The target was phosphoheptose isomerase from Cellvibrionales, and the binder was a nanobody.

Target sequence: MKKIVLSHFNQSVQAKEISAPILAPQIVSAGQKVVEQLLKGYKVLSCGNGLAGYMANIITEALLLQYELERPGLPAICLNESGILTSICHRDGKSQLFSKQISALGQSGDLLIIFSSGTNPSNLVQAIQAAHDKSMEIIALTGKGDTDLSALLNNEDIELRIEHNDVHQISELQMLSVFCLCELIDKQLFGGES

Starting nanobody: QVQLVESGGGLVQAGGSLRLSCAVSGRTSSIWFFGWFRQAPGKEREFVAGINARSGYTYVADSAKGRFTISRDNAKNSVYLQMDSLKPEDTALYYCAAKDLNRFPISVSPENYDYWGQGTQVTVSS

Folding the sequences together gives this model.
Amino acid sequence: MKKIVLSHFNQSVQAKEISAPILAPQIVSAGQKVVEQLLKGYKVLSCGNGLAGYMANIITEALLLQYELERPGLPAICLNESGILTSICHRDGKSQLFSKQISALGQSGDLLIIFSSGTNPSNLVQAIQAAHDKSMEIIALTGKGDTDLSALLNNEDIELRIEHNDVHQISELQMLSVFCLCELIDKQLFGGES
Amino acid sequence: QVQLVESGGGLVQAGGSLRLSCAVSGRTSSIWFFGWFRQAPGKEREFVAGINARSGYTYVADSAKGRFTISRDNAKNSVYLQMDSLKPEDTALYYCAAKDLNRFPISVSPENYDYWGQGTQVTVSS
Repeated sequence: MKKIVLSHFNQSVQAKEISAPILAPQIVSAGQKVVEQLLKGYKVLSCGNGLAGYMANIITEALLLQYELERPGLPAICLNESGILTSICHRDGKSQLFSKQISALGQSGDLLIIFSSGTNPSNLVQAIQAAHDKSMEIIALTGKGDTDLSALLNNEDIELRIEHNDVHQISELQMLSVFCLCELIDKQLFGGES
Repeated sequence: QVQLVESGGGLVQAGGSLRLSCAVSGRTSSIWFFGWFRQAPGKEREFVAGINARSGYTYVADSAKGRFTISRDNAKNSVYLQMDSLKPEDTALYYCAAKDLNRFPISVSPENYDYWGQGTQVTVSS
């Protein structure tokens, strides 16, 4: 039993070591992009399925309220409200869960942050398309299997791609990336100068 | 309570350089962002560049990226705009502005700035 636990810890360490040099510059670029869009007066929309939906809620809460530093709230909306999702599912179908909301809420210059666990989900494909139709920019946190999502991104978009197939390893790295992003955003907007 | 006084404007040939200075005085402890704006005749005031008073993070508008640099000297209480590779379309009245931490929304739009200088004229001739 102890060997199973230690194996999970070892896999997590290895995934982080492999991913860090690839993700770090992209996380820095993503943090700069969020700061730029916020300073231009735009807002953040976020979404994801299942575990990835919790990542969307976490970054939204950190923006709306705070991560660590007490500061004014930043404009962000998570698109995973359950009543809205079940209504869209019954009315329009599960592929439109996020795109329907993006079409209503998104404005040119707004930022969409999507989280995908490597399963190439059609509702995130449609989310990307709806965001581009609204002239929004995209930060996509993806896994190895998200090839259709990756192919849809354009030059202004940023992909935080985790080259891994295991949903749990992808989720751990996405959570770590969110914490890094939150700290970078707060330091750029509100950090102290000596 | 914050006063801003611009200097360094003038006439310059296209491709030339100028450095604008903004002397900052008064109670600055609540200021989180300093900005340079410009207004050409018949146009609205537009953001050029800004610097976070606390983090030192800088932001330059797309029209000025690669040509203009904003900086701050805390010891002299001054904010600078270094303008290189000037073009005739850069001709405008340039304003220094400051934004209080409590001012919302968080953006660089001119309506969100609390304190303004009187402006300094920059004229770029071809």

The site on the target comprised a helical stretch from Val35 to Lys40, a loop from Pro72 to Pro75, and the end of another helix, where Gln188, Leu189 and Phe190 led into Gly191 and Gly192. It offered greasy side chains mixed with polar groups, and the nanobody approached it with CDR2 and CDR3. Residues are numbered sequentially along each chain, not by an antibody scheme. All structures and binding outcomes here were predicted by computation, and none was measured.

Every swap was made in the nanobody, and each variant was compared with the parent sequence, the best design up to that point.

## Variant 1: position 102

Changing asparagine 102 to arginine in CDR3 was predicted to leave binding about the same. Neither side chain held a steady contact with the target, so the added charge apparently had no partner. The swap was not kept.

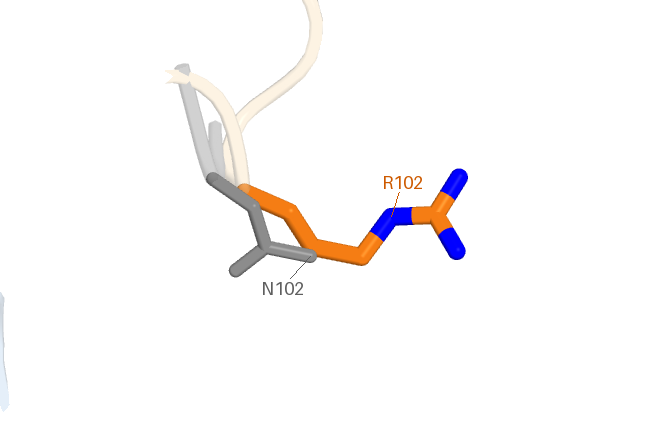
Asparagine 102 to arginine, old side chain gray and new orange, with no target residue (blue in these close-ups) near enough to draw. Dashes in these pictures mark polar contacts in a single prediction; a bond that most other predictions lack is treated as absent in the text.

## Variant 2: positions 52, 57 and 101

Swapping asparagine 52 to lysine, tyrosine 57 to valine and leucine 101 to isoleucine was predicted to impair binding severely. In the parent, Asn52 hydrogen-bonded to the backbone of target Leu189, Tyr57 lay against target Val35 and Gln188, and Leu101 met target Phe190. The variant had no reliable placement, and with all three contacts disturbed, no single swap could be blamed.

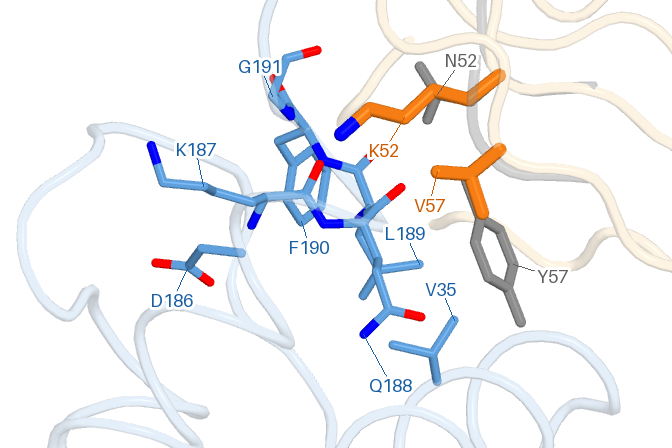
Asparagine 52 to lysine and tyrosine 57 to valine, laid onto the parent's pose near target Val35, Gln188 and Leu189.

## Variant 3: position 59

With tyrosine 59 changed to glutamate, the nanobody was expected to be a much weaker binder. The CDR2 ring had rested on target Glu36, Leu39 and Lys40, and without it no convincing complex emerged. Glutamate probably covered the leucine poorly and brought like charge close to Glu36.

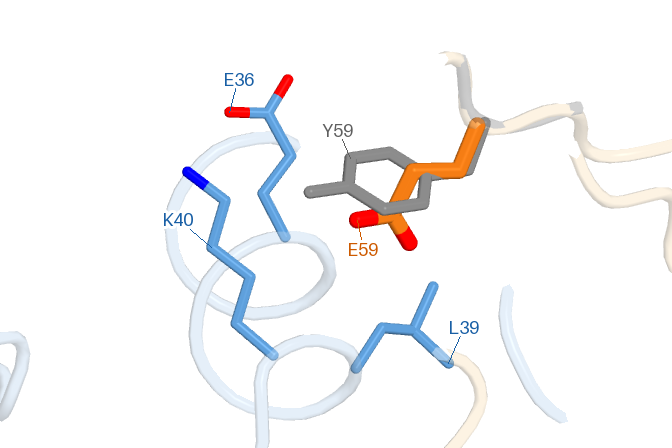
Tyrosine 59 to glutamate, laid onto the parent's pose beside target Glu36, Leu39 and Lys40.

## Variant 4: positions 53 and 107

Changing alanine 53 to threonine and serine 107 to arginine was predicted to impair binding. Ala53 had no stable contact, while Ser107 grazed the target from Leu38 to Gly41. The variant's position was uncertain. Arginine may have been too bulky there, or repelled by target Lys40, but the swaps were not separated.

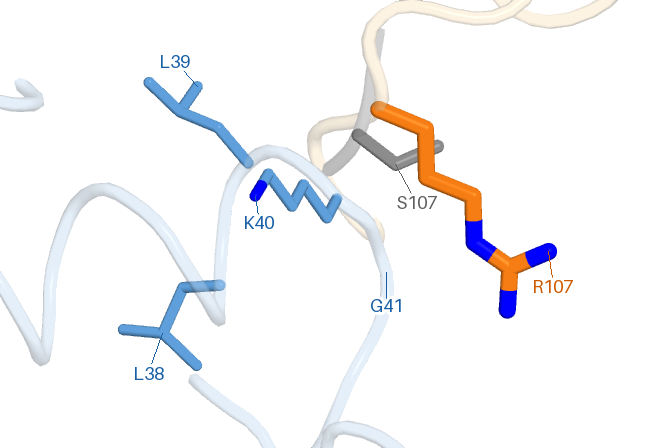
Serine 107 to arginine near target Leu38, Leu39, Lys40 and Gly41.

## Variant 5: positions 57 and 107

Swapping tyrosine 57 to phenylalanine and serine 107 to alanine was predicted to improve binding. Phe57 kept the contacts with target Val35 and Gln188 and added Leu39. Ala107 settled against that same leucine and formed a backbone-to-backbone hydrogen bond with it.

CDR3 also rearranged: Phe104 moved from target Pro72 to Leu74 and Pro75, and Pro105 replaced Ile106 against target Phe190. Shedding two hydroxyls plausibly suited the greasy surface around Leu39, although the credit belonged to the pair. This variant became the parent sequence.

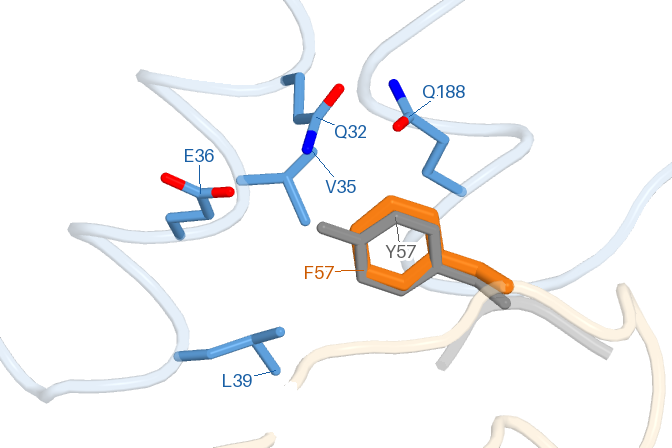
Tyrosine 57 to phenylalanine among target Val35, Leu39 and Gln188.

## Variant 6: position 33

Changing phenylalanine 33 to methionine in CDR1 was predicted to impair binding sharply, and left no dependable pose. Phe33 had made no steady target contact, so the contacts did not explain the loss. Its ring may have supported the nanobody's binding loops.

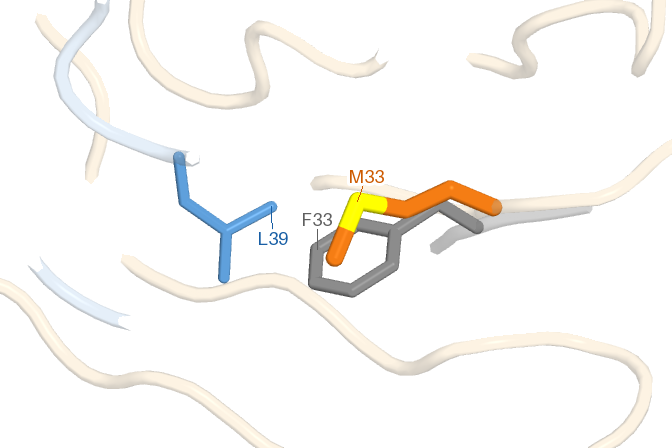
Phenylalanine 33 to methionine near target Leu39.

## Variant 7: positions 59, 104 and 107

Swapping tyrosine 59 to phenylalanine, phenylalanine 104 to tryptophan and alanine 107 to serine gave a variant expected to bind about as well as its parent. Phe59 retained the tyrosine's contacts, suggesting that the hydroxyl was dispensable. Trp104 met target Pro72 and Phe190 instead of Leu38, Leu74 and Pro75, while Ser107 lost the backbone bond to target Leu39.

The nanobody's Asp62 gained a salt bridge with target Lys40, but its Leu101 and Pro105 left target Phe190. Gains and losses seemed to cancel, and the parent was retained.

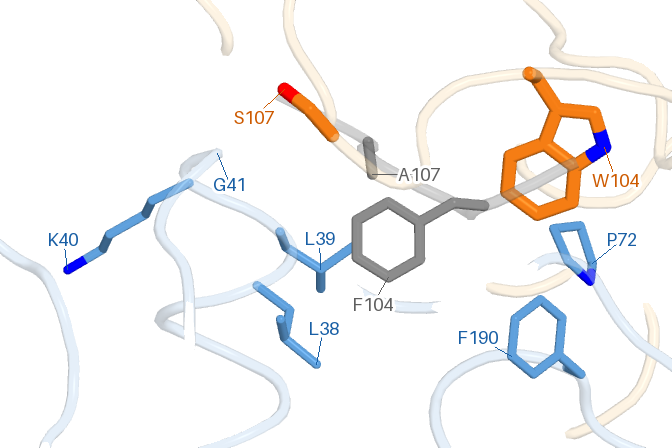
Phenylalanine 104 to tryptophan and alanine 107 to serine, with the parent laid onto the new pose near target Leu39, Pro72 and Phe190.

## Variant 8: positions 52, 55 and 57

Changing asparagine 52 to aspartate, serine 55 to threonine and phenylalanine 57 to serine was predicted to impair binding greatly. Asn52 and Ser55 had hydrogen-bonded to the target backbone at Leu189 and Gln188, respectively. No trustworthy pose remained. Aspartate's side chain cannot normally donate a hydrogen bond, and serine could hardly replace Phe57 over target Val35 and Leu39, so several causes were plausible.

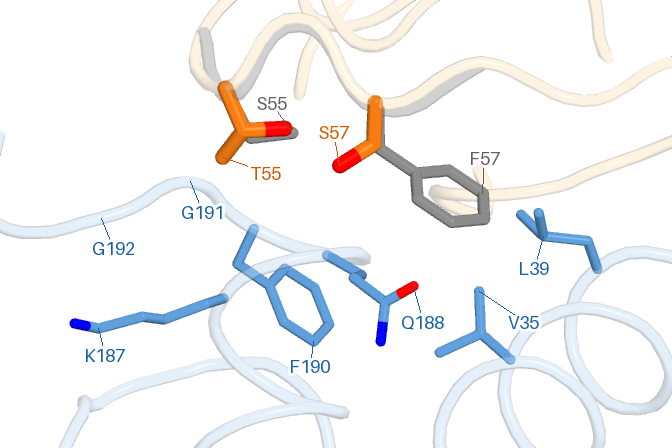
Phenylalanine 57 to serine and serine 55 to threonine, laid onto the parent's pose near target Val35, Leu39, Gln188 and Gly191.

## Variant 9: positions 52, 106 and 108

A variant carrying asparagine 52 to lysine, isoleucine 106 to leucine and valine 108 to threonine was expected to be a far weaker binder. The original residues had engaged the target at Leu189, Gly41, and Leu39 with Lys40, respectively, and their replacements could not be confidently placed. Lysine 52 had also accompanied the loss in variant 2, making it a suspect, though it was never tested alone.

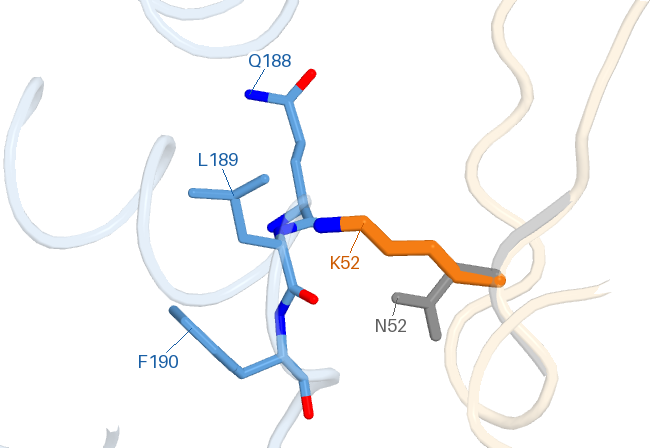
Asparagine 52 to lysine, laid onto the parent's pose beside target Gln188, Leu189 and Phe190.

## Variant 10: positions 57 and 105

Swapping phenylalanine 57 to histidine and proline 105 to leucine was predicted to impair binding markedly, with no clear docking arrangement. Phe57 had covered target Val35, Leu39 and Gln188, and Pro105 had touched target Leu74 and Phe190. A more polar ring, a looser CDR3 backbone, or both could have been responsible.

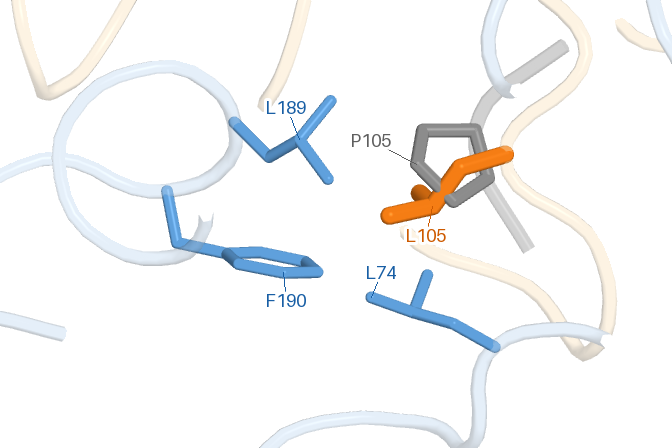
Proline 105 to leucine near target Leu74, Leu189 and Phe190.

## Variant 11: position 54

Changing arginine 54 to glycine was predicted to improve binding greatly. Arg54 had only brushed target Phe190 and Gly191, whereas Gly54 formed a backbone-to-backbone hydrogen bond with target Glu193. The nanobody's Phe33 also reached target Leu39, although some CDR3 packing was lost. Removing a long side chain probably let CDR2 fit the target's tail more easily. This variant became the parent sequence.

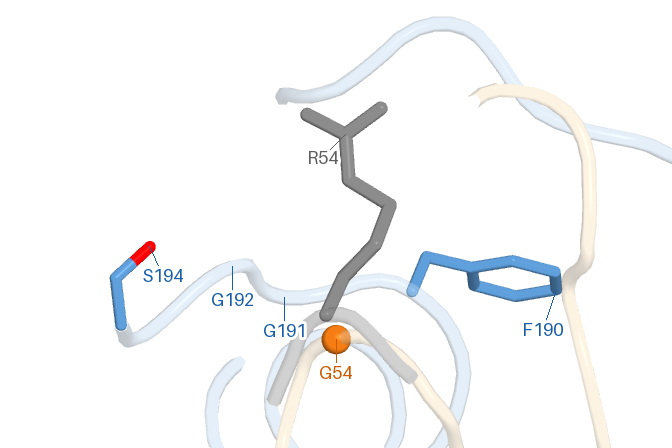
Arginine 54 to glycine beside target Phe190, Gly191 and Gly192.

## Variant 12: positions 52, 54 and 108

With asparagine 52 changed to valine, glycine 54 to asparagine and valine 108 to tryptophan, the nanobody was expected to be a stronger binder. Val52 and Asn54 touched the target only lightly, giving up the hydrogen bonds to its Leu189 and Glu193. Trp108 kept the backbone bond to target Leu39 and packed against both Leu39 and Lys40, where valine had packed against only the lysine.

Tyr59 also gained contacts with target Val35 and Leu39. Better burial of this patch may have outweighed the lost bonds, but no swap was isolated. All three passed into the new parent sequence.

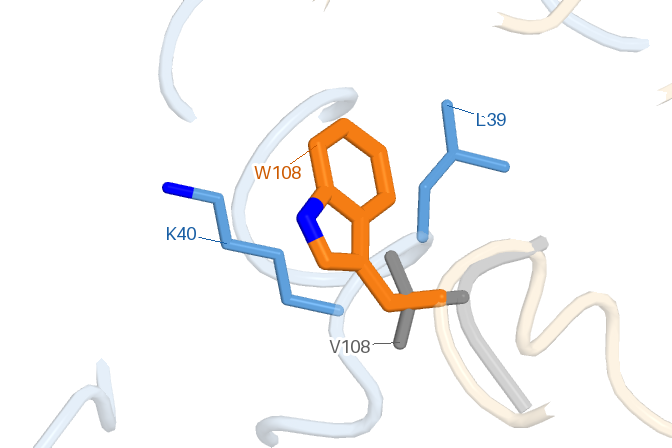
Valine 108 to tryptophan against target Leu39 and Lys40.

## Variant 13: positions 33, 52 and 54

Swapping phenylalanine 33 to methionine, valine 52 to isoleucine and asparagine 54 to arginine was predicted to impair binding heavily. Ile52 gained packing against target Leu189 and Arg54 against target Gly192, while Met33 stayed out of steady contact. However, the pose shifted, taking Tyr59 off target Val35 and Leu39, and Phe104 off target Leu74. Both methionine 33 and arginine 54 had fared poorly in earlier single swaps and may have contributed.

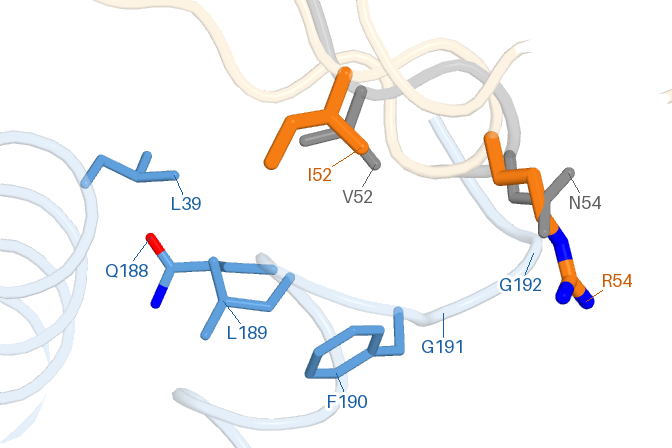
Asparagine 54 to arginine and valine 52 to isoleucine near target Leu189 and Gly192.

## Variant 14: positions 52, 55 and 101

Changing valine 52 to tyrosine, serine 55 to aspartate and leucine 101 to valine gave an expected much weaker binder, with no credible pose. Val52 had skimmed target Gln188 and Leu189, Ser55 had hydrogen-bonded to the target backbone at Gln188 and Gly191, and Leu101 had touched target Pro72 and Phe190. Crowding, a lost hydrogen bond donor and shorter reach were all possible causes.

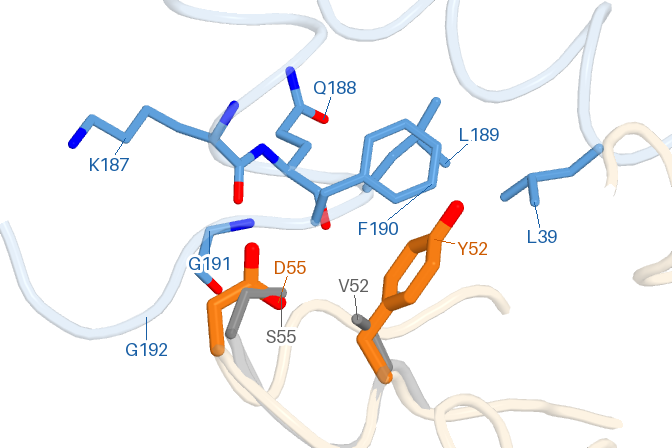
Valine 52 to tyrosine and serine 55 to aspartate, laid onto the parent's pose near target Gln188, Leu189 and Gly191.

## Variant 15: positions 57 and 59

Swapping phenylalanine 57 to leucine and tyrosine 59 to histidine was predicted to impair binding substantially. Leu57 still met target Gln188, but His59 kept only target Leu39 and lost Val35, and Phe104 left target Leu74. The smaller side chains probably covered the helix less well.

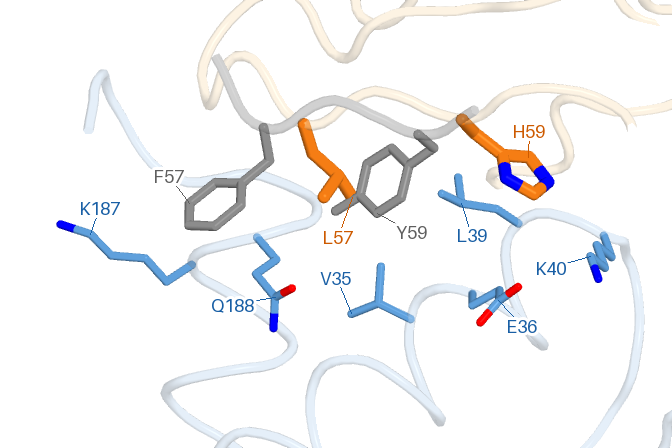
Tyrosine 59 to histidine and phenylalanine 57 to leucine near target Val35, Leu39 and Gln188.

## Variant 16: position 52

Changing valine 52 to isoleucine was predicted to impair binding. Isoleucine packed against target Leu189, which valine had only grazed, so the contacts alone did not explain the decline. The extra carbon may have crowded a tight space. The swap was not kept.

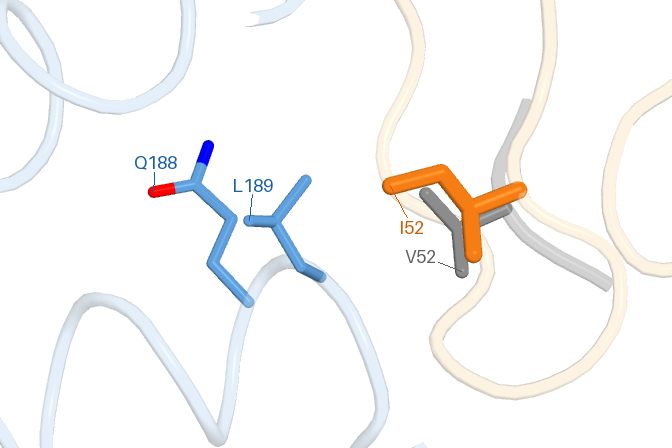
Valine 52 to isoleucine beside target Gln188 and Leu189.

## What the predictions favored

The best design was variant 12, carrying Val52, Asn54, Phe57, Ala107 and Trp108. It was expected to be a far stronger binder than the starting nanobody, though its modelled interface was only moderately confident.

Final sequence: QVQLVESGGGLVQAGGSLRLSCAVSGRTSSIWFFGWFRQAPGKEREFVAGIVANSGFTYVADSAKGRFTISRDNAKNSVYLQMDSLKPEDTALYYCAAKDLNRFPIAWSPENYDYWGQGTQVTVSS

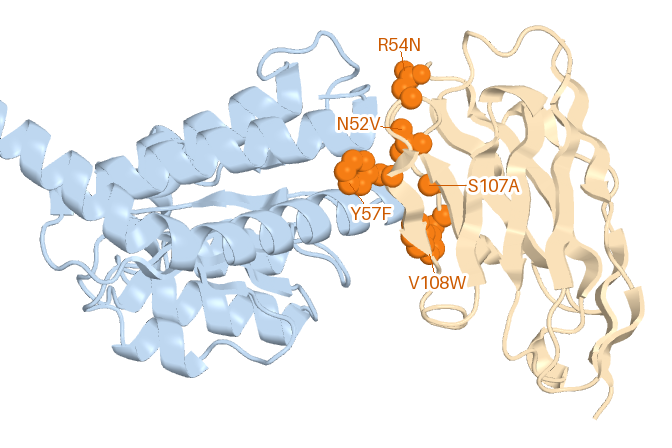
The final complex, with the target pale blue, the nanobody pale orange and side chains that differ from the start as orange spheres.

The predictions favored nonpolar cover for target Leu39, supplied by the nanobody's Trp32, Tyr59, Ala107 and Trp108, with backbone hydrogen bonds from the last two. The best designs had six-membered aromatic rings at nanobody positions 57 and 59 and a small residue at 107. Leu101 and Phe104 provided greasy partners for the target's Phe190 and its loop from Pro72 to Pro75.

Near the target's tail, the predictions favored compact side chains: asparagine or valine at nanobody position 52, glycine or asparagine at 54, and serine at 55 to bond with the target backbone. Single swaps argued against methionine at 33, isoleucine at 52, arginine at 54 and glutamate at 59. Combined swaps cast less certain doubt on charge at 52, 55 or 107 and on smaller residues at 57.